# Side-chain swaps in a minibinder against an Enterococcus helix-turn-helix protein

A phenylalanine on a target helix, met by three binder side chains at the outset, was the most distinctive residue of the site. The target was a helix-turn-helix type 11 domain-containing protein from Enterococcus, or possibly one domain of it.

Target sequence: MNTRKKRVAKFIQANPTATNQEIAQELDINENSVKAYISQLKRDNFIKVKQDKVGRKIETLDEYEAENINSATAQKIEIKKEAYTKLLNRYMDDFDLTDDIDIHLKLGNSILRILDNL

Starting 81-residue minibinder: NSSRRRARRLYYGDKYSYLFNKALKKLFDDDKIKDLLSFIEKLIELYEIKKENSDDYDEEFLENFERFKAIKENLKESLSQ

Predicted complex (target, then binder):
Amino acid sequence: MNTRKKRVAKFIQANPTATNQEIAQELDINENSVKAYISQLKRDNFIKVKQDKVGRKIETLDEYEAENINSATAQKIEIKKEAYTKLLNRYMDDFDLTDDIDIHLKLGNSILRILDNL
Amino acid sequence: NSSRRRARRLYYGDKYSYLFNKALKKLFDDDKIKDLLSFIEKLIELYEIKKENSDDYDEEFLENFERFKAIKENLKESLSQ
Repeated sequence: MNTRKKRVAKFIQANPTATNQEIAQELDINENSVKAYISQLKRDNFIKVKQDKVGRKIETLDEYEAENINSATAQKIEIKKEAYTKLLNRYMDDFDLTDDIDIHLKLGNSILRILDNL
Repeated sequence: NSSRRRARRLYYGDKYSYLFNKALKKLFDDDKIKDLLSFIEKLIELYEIKKENSDDYDEEFLENFERFKAIKENLKESLSQ
């Protein structure tokens, strides 16, 4: 598995406009697996996928570029963590300030929104 | 309507349970997850009380009740890992 993903990464570095079908044919890898490997490489910041009117172009990120994106991702996670912790604490505190069951259920709906957007 | 259906699917599948727990662990430590679990258990009790003592609830209420029960099980699984 890791070897196939590495072969895909190396191939698209040399062929940044290759389609999933071309990659699958050249490397003898199932096209659905190629699609999954590209998604994983993008998620892990090894590549950046651009789309223009001609087609897809994949950029391979070097170590410096990957570090900067990962740092920005980490900062976004910390901001989200702080915001959601404050909201959850407030909703849990507000829950204790009233005995109204309909207000309690509305606070539950607010918590569902947070949990839907993790 | 399609947004609600899509969100419900995210909480019912094994793949989406894994994704939910992974996202949860990125943002919250185990102490906060325990606090959230305790709070979800309180909400489930309130849903039970309203359902037993009232006919004044709709399909959204019932759907959210099932979602909270699923979230409870996912939080318990997250804490056991």

All structures and binding effects described here were predicted by computation, not measured. Each round applied swaps to the baseline, the best binder so far, which was replaced only when a variant outranked it.

Round 1. Tyr47His changed a helix 3 residue resting on target Leu105, and Glu60Leu a helix 4 residue without a steady contact. The variant ranked better and became the baseline. His47 still met Leu105, the pose shifted, and binder Tyr11 stopped packing against target Asp116. These contacts did not explain the gain.

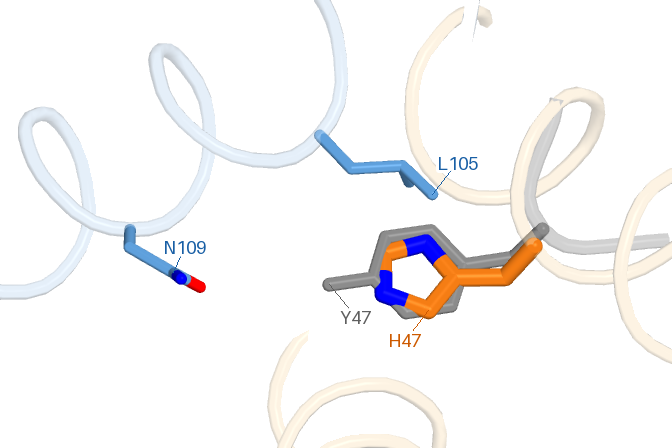
Tyr47His beside target Leu105 and Asn109, with the old side chain gray, the new one orange and target residues blue. These views use one predicted model apiece and draw its polar contacts as dashes; the discussion ignores those that don't recur across predictions.

Round 2. Leu24Glu replaced a helix 2 contact with target Leu118, and Phe28Leu a loop ring lying against target Tyr84 and Leu88. The design ranked far worse. It could not be placed reliably, perhaps because a nonpolar patch had gained a charge and lost a ring.

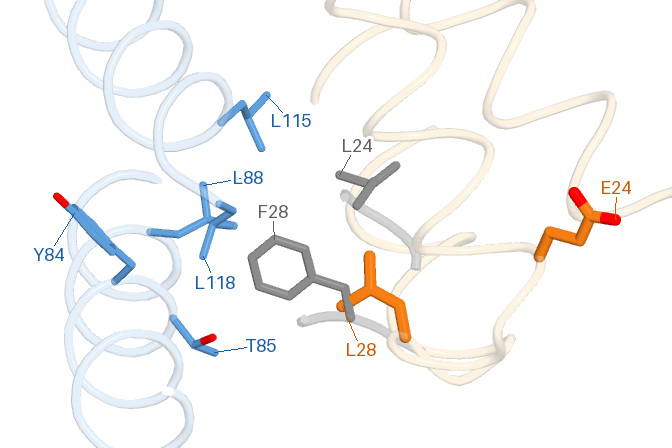
Phe28Leu and Leu24Glu with target Tyr84, Leu88 and Leu118.

Round 3. Lys32His and His47Trp altered helix 3 residues that hydrogen-bonded to target Asn89 and touched target Leu105, respectively. Arg67Glu, in helix 4, replaced a residue that lay against target Leu112 and formed a salt bridge with Asp116. A far weaker binder was expected. No dependable pose emerged, and repulsion between Glu67 and the target aspartate was one plausible cause.

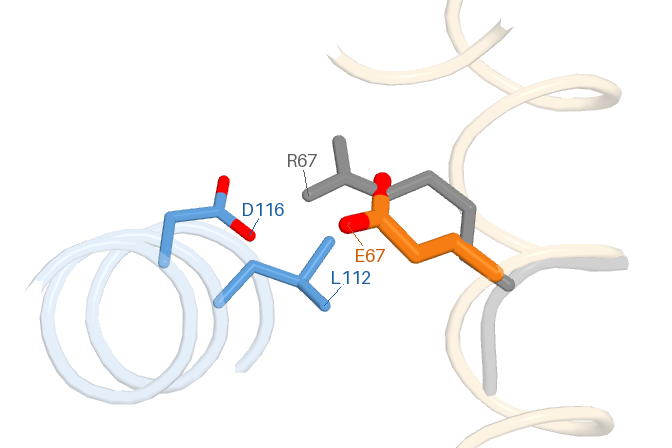
Arg67Glu, laid onto the earlier pose, with target Leu112 and Asp116.

Round 4. Phe39Arg and Leu46Asp changed helix 3, where Phe39 covered target Met92, Phe95 and Ile111, and Leu46 met target Phe95, Ile101 and His104. The modelled interaction became far weaker. The binder's position was uncertain, probably reflecting the cost of burying charges against a largely hydrophobic surface.

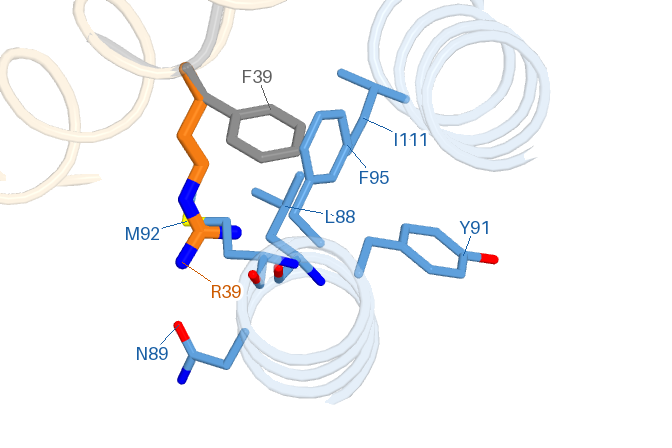
Phe39Arg, laid onto the earlier pose, among target Met92, Phe95 and Ile111.

Round 5. Lys22Trp enlarged a helix 2 residue with no steady partner, while Arg67Tyr replaced the arginine at target Leu112 and Asp116. This pair ranked worse. In a shifted pose, Trp22 reached target Phe46 and Ala66 and hydrogen-bonded to the backbone of target Leu61. Tyr67 kept the leucine contact but lost the salt bridge, which may have outweighed those additions.

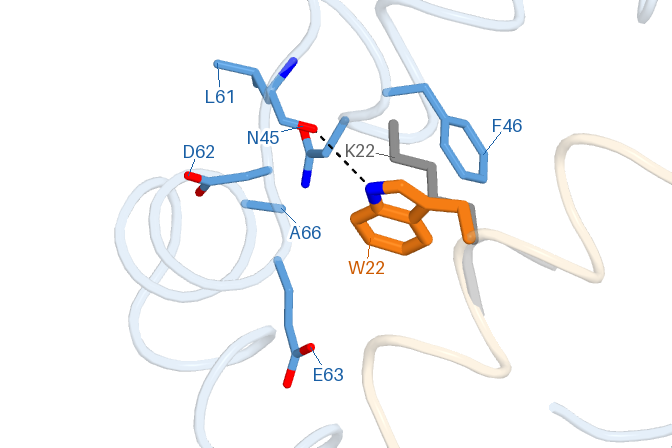
Lys22Trp near target Phe46, Leu61 and Ala66, with the old binder laid onto the new pose.

Round 6. Arg67Tyr, again opposite target Leu112 and Asp116, came with Phe68Ile, where the ring had covered target Gly108 and Leu112. The result ranked far worse. No trustworthy pose remained, suggesting that losing both salt bridge and ring loosened helix 4.

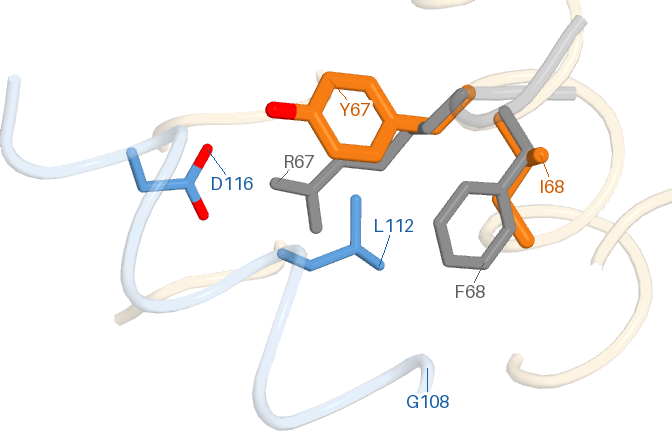
Arg67Tyr and Phe68Ile, laid onto the earlier pose, with target Gly108, Leu112 and Asp116.

Round 7. Ala23Lys lengthened a helix 2 residue touching target Leu118, and Lys32Val replaced the hydrogen-bond donor to target Asn89. The modelled interaction grew stronger, and both swaps were kept. The pose shifted, with Lys23 against target Leu118 and Val32 grazing target Thr85 and Leu88. The hydrogen bond appeared dispensable, and lysine's long hydrocarbon stem may have packed better than alanine.

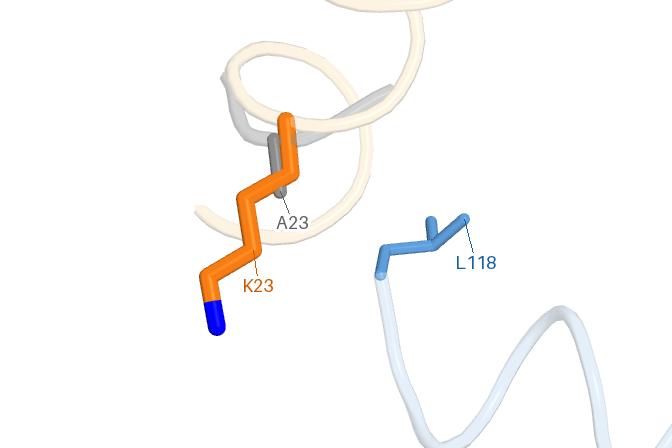
Ala23Lys beside target Leu118.

Round 8. Phe28Ile replaced the ring on target Tyr84, Thr85 and Leu88. In helix 3, Asp35Tyr and Lys50Glu changed residues touching target Met92 and Ile101, respectively. The variant was expected to be a far weaker binder. Both helix 3 contacts survived a change of pose, but Ile28 had no steady partner, pointing to the missing ring as a likely cause.

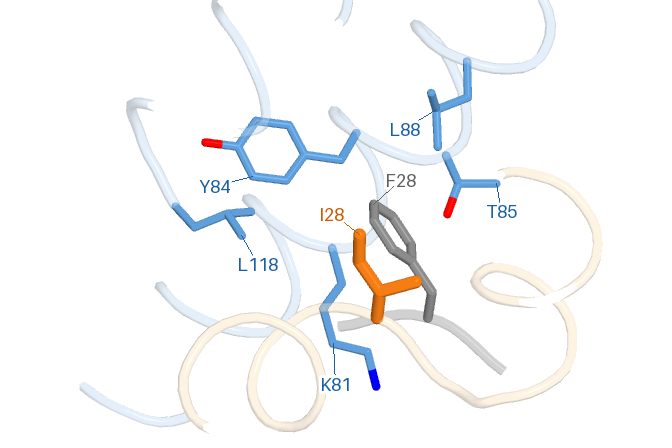
Phe28Ile with target Tyr84, Thr85 and Leu88.

Round 9. Phe28His and Asp35Lys revisited the loop ring beside target Tyr84 and the aspartate on target Met92. The design ranked far worse. Lys35 gained a salt bridge to target Asp93, but the pose moved and His28 disengaged. Binder Leu27 also left target Lys80 and Tyr84, and Phe39 left target Ile111. A smaller, polar ring apparently could not hold the loop in place.

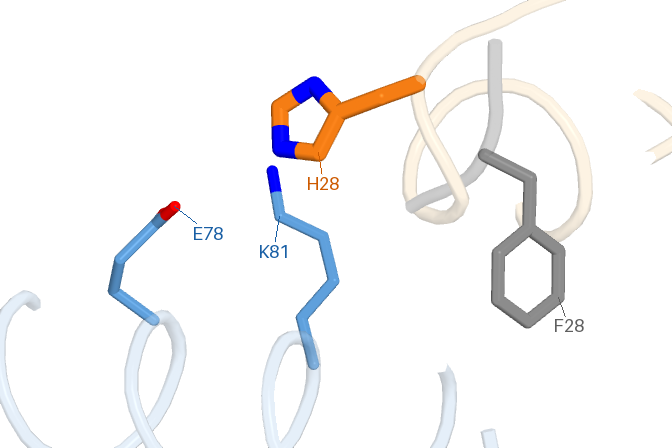
Phe28His near target Glu78 and Lys81, with the old binder laid onto the new pose.

Round 10. His47Leu changed a residue now only brushing target Leu105, and Arg67Leu the partner of target Leu112 and Asp116. The modelled interaction weakened. Each new leucine packed against its target leucine, but the salt bridge vanished, as did packing of Leu43 on target Gly108 and Asn64 on target Leu112. Nonpolar contact seemed an inadequate substitute for the charge pair.

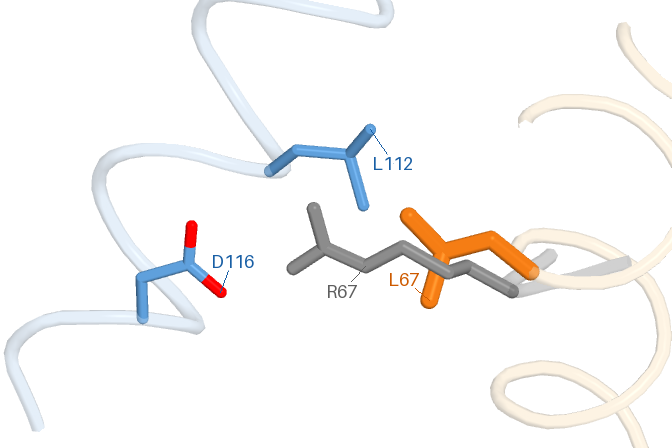
Arg67Leu with target Leu112 and Asp116.

Round 11. Leu27Pro altered a helix 2 residue contacting target Lys80, Lys81, Tyr84 and Leu118, while Leu46Asp altered one on target Ile101, His104 and Leu105. A far weaker binder was predicted. In a shifted pose, the Pro27 backbone hydrogen-bonded to target Lys81 and Asp46 to target His104. However, position 27 lost its packing, Lys23 left target Leu118 and Phe28 left target Tyr84, possibly because proline distorted the helix.

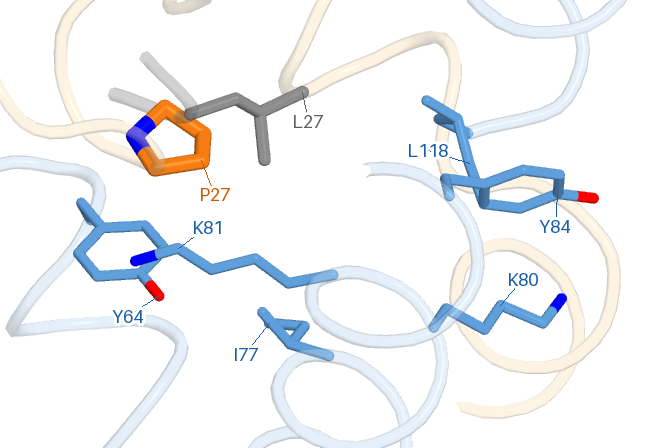
Leu27Pro among target Lys80, Lys81, Tyr84 and Leu118.

Round 12. Asp35Glu extended the residue on target Met92, and Leu36Lys changed its neighbour, which lightly touched target Leu88, Met92, Ile111 and Leu115. The variant ranked far worse. It had no reliable placement, and a lysine facing that hydrophobic cluster was the likelier cause.

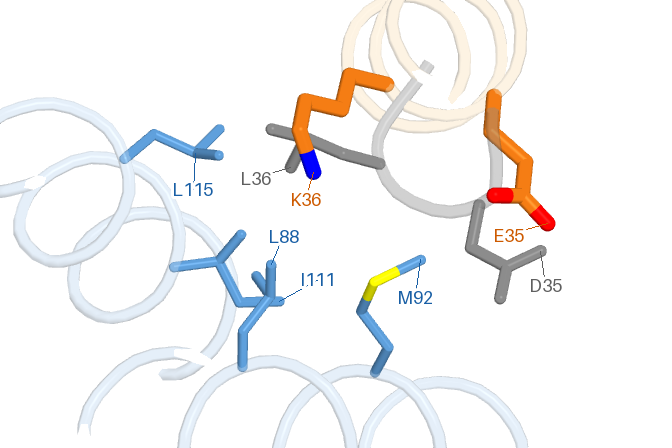
Leu36Lys and Asp35Glu with target Leu88, Met92, Ile111 and Leu115.

Round 13. Asn64Asp and Phe68Met changed two helix 4 residues on target Leu112; the first also hydrogen-bonded to target Asn109 and the second covered target Gly108. The modelled interaction got far weaker. The pose moved, Asp64 only skimmed Asn109, and Met68 missed Gly108, while binder Phe61 and Arg67 lost packing. The amide and the flat ring over glycine probably helped seat this helix.

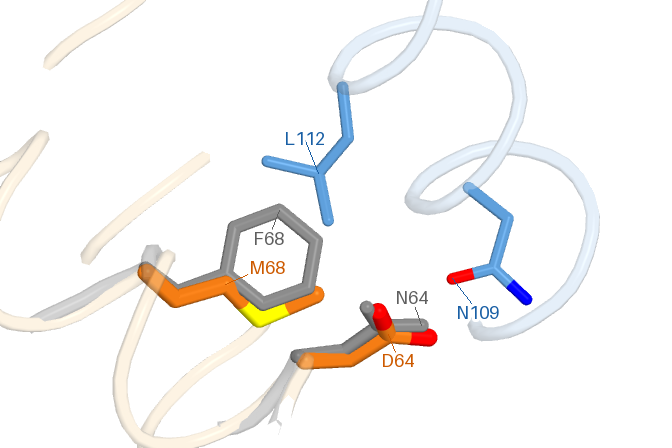
Phe68Met and Asn64Asp near target Asn109 and Leu112, with the old binder laid onto the new pose.

Round 14. Phe20Met replaced a helix 2 ring on target Leu115 and Leu118, and Phe39Val the ring on target Met92, Phe95 and Ile111. This design was expected to be a weaker binder. Met20 merely grazed Leu115 and Val39 fell short of Ile111, consistent with smaller side chains underfilling the interface.

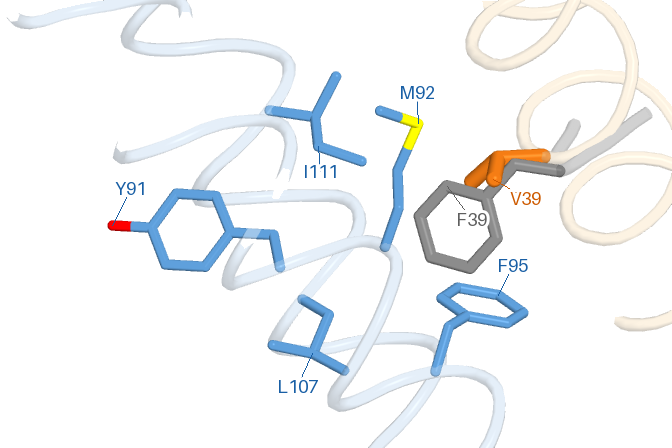
Phe39Val among target Tyr91, Met92, Phe95 and Ile111.

Round 15. Leu24Met changed a contact with target Leu118, and Phe28Leu the ring on target Tyr84, Thr85 and Leu88. The pair ranked far worse. Met24 added target Leu115, but Leu28 retained only Leu88, and Phe20 left target Leu118. With no charge introduced, the result suggested that position 28 needed aromatic bulk as well as hydrophobicity.

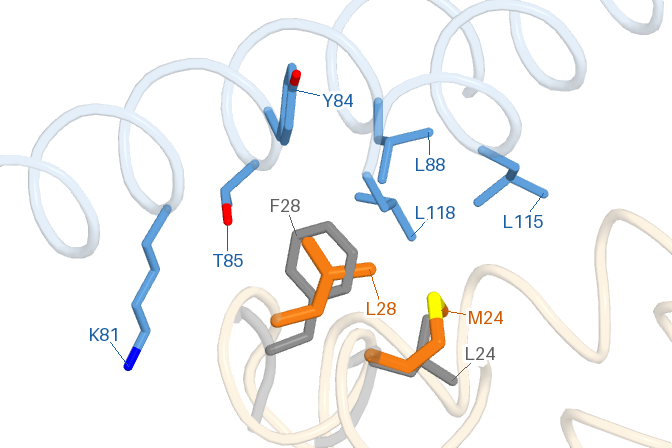
Phe28Leu and Leu24Met with target Tyr84, Leu88, Leu115 and Leu118.

Round 16. In helix 2, Lys26Leu changed a residue brushing target Ile77, and Leu27Phe one on target Lys80, Lys81, Tyr84 and Leu118. Leu46Ala shortened the residue on target Ile101, His104 and Leu105. A stronger binder was expected, and it became the baseline. Leu26 and Phe27 both packed against target Ile77, Lys23 hydrogen-bonded to the backbone of target Leu118, and Ala46 and Ile49 shared target Ile101. Broader nonpolar coverage by helix 2 may have supplied the gain.

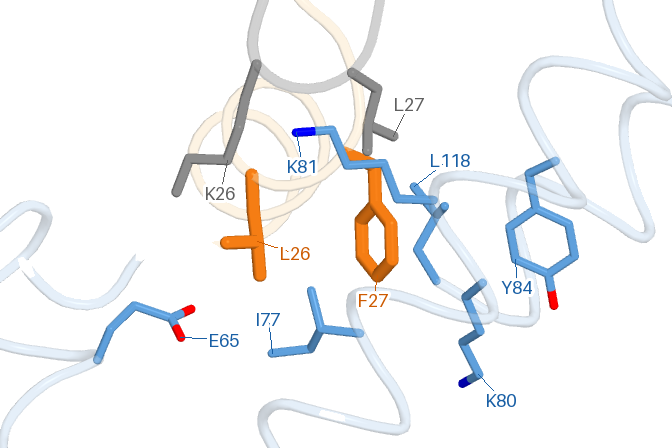
Leu27Phe and Lys26Leu with target Ile77, Lys80, Lys81 and Leu118.

Round 17. Leu26Asn replaced a contact with target Ile77. In helix 3, Leu43Ser changed a residue on target Phe95, Gly108 and Ile111, and Ile49Phe one on target Ile101. The modelled interaction weakened greatly. Phe49 kept its partner, but Asn26 only brushed target Lys81 and Ser43 scarcely reached Phe95 and Gly108, so lost hydrophobic packing was the probable cause.

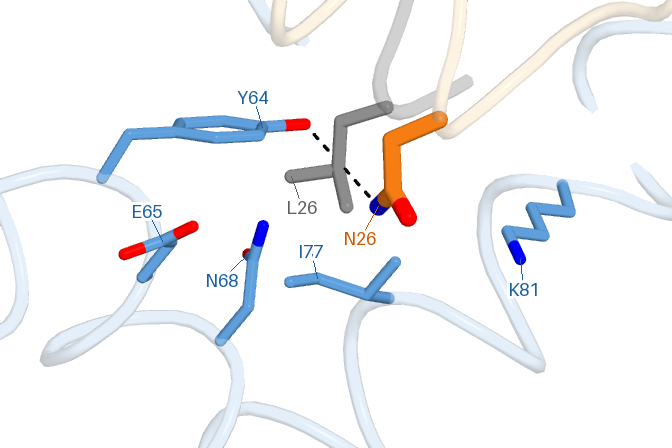
Leu26Asn near target Tyr64, Ile77 and Lys81.

Round 18. Arg9Gly removed a helix 1 side chain grazing target Asp116. Phe39Ser replaced the ring on target Tyr91, Met92, Phe95 and Ile111, and Ile71Met a helix 4 contact with target Leu115. The variant ranked far worse. Met71 added target Leu112, but Ser39 lost Tyr91 and Ile111, probably leaving the interface underfilled.

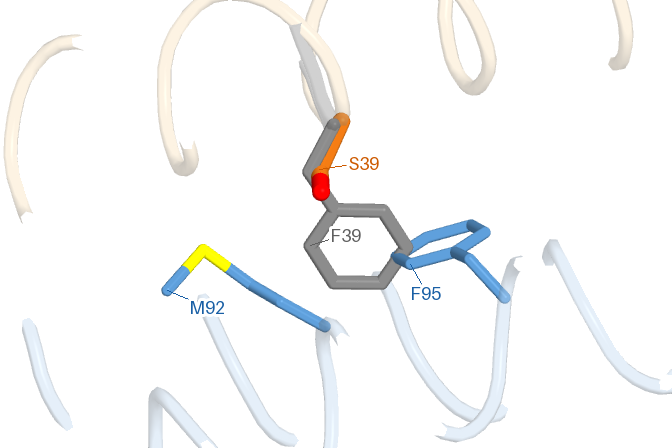
Phe39Ser beside target Met92 and Phe95, with the old binder laid onto the new pose.

The best design came from round 16 and carried Ala23Lys, Lys26Leu, Leu27Phe, Lys32Val, Leu46Ala, Tyr47His and Glu60Leu. It ranked far better than the start, and its interface was predicted with confidence.

Final sequence: NSSRRRARRLYYGDKYSYLFNKKLKLFFDDDVIKDLLSFIEKLIEAHEIKKENSDDYDELFLENFERFKAIKENLKESLSQ

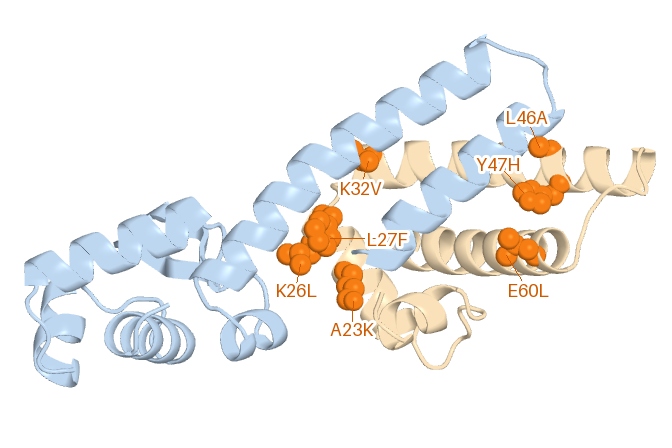
The final complex, with the target pale blue, the binder pale orange and side chains that differ from the start as orange spheres.

Because every round combined swaps, preferences at single positions remained inferences. The predictions favored a hydrophobic binder face built on Phe28 against target Tyr84, Phe39 and Leu43 around target Phe95 and Ile111, and Phe68 over target Gly108 and Leu112. Beside these, they favored Arg67 paired with target Asp116 and Asn64 with target Asn109. In helix 2, they favored nonpolar Leu26 and Phe27 at target Ile77 and Lys23 at target Leu118, while alanine sufficed at binder position 46. The changes to avoid were charges at binder positions 24, 36, 39 and 46, proline at 27, small polar residues at 26 and 43, and loss of the central rings or Arg67, even when new contacts formed elsewhere.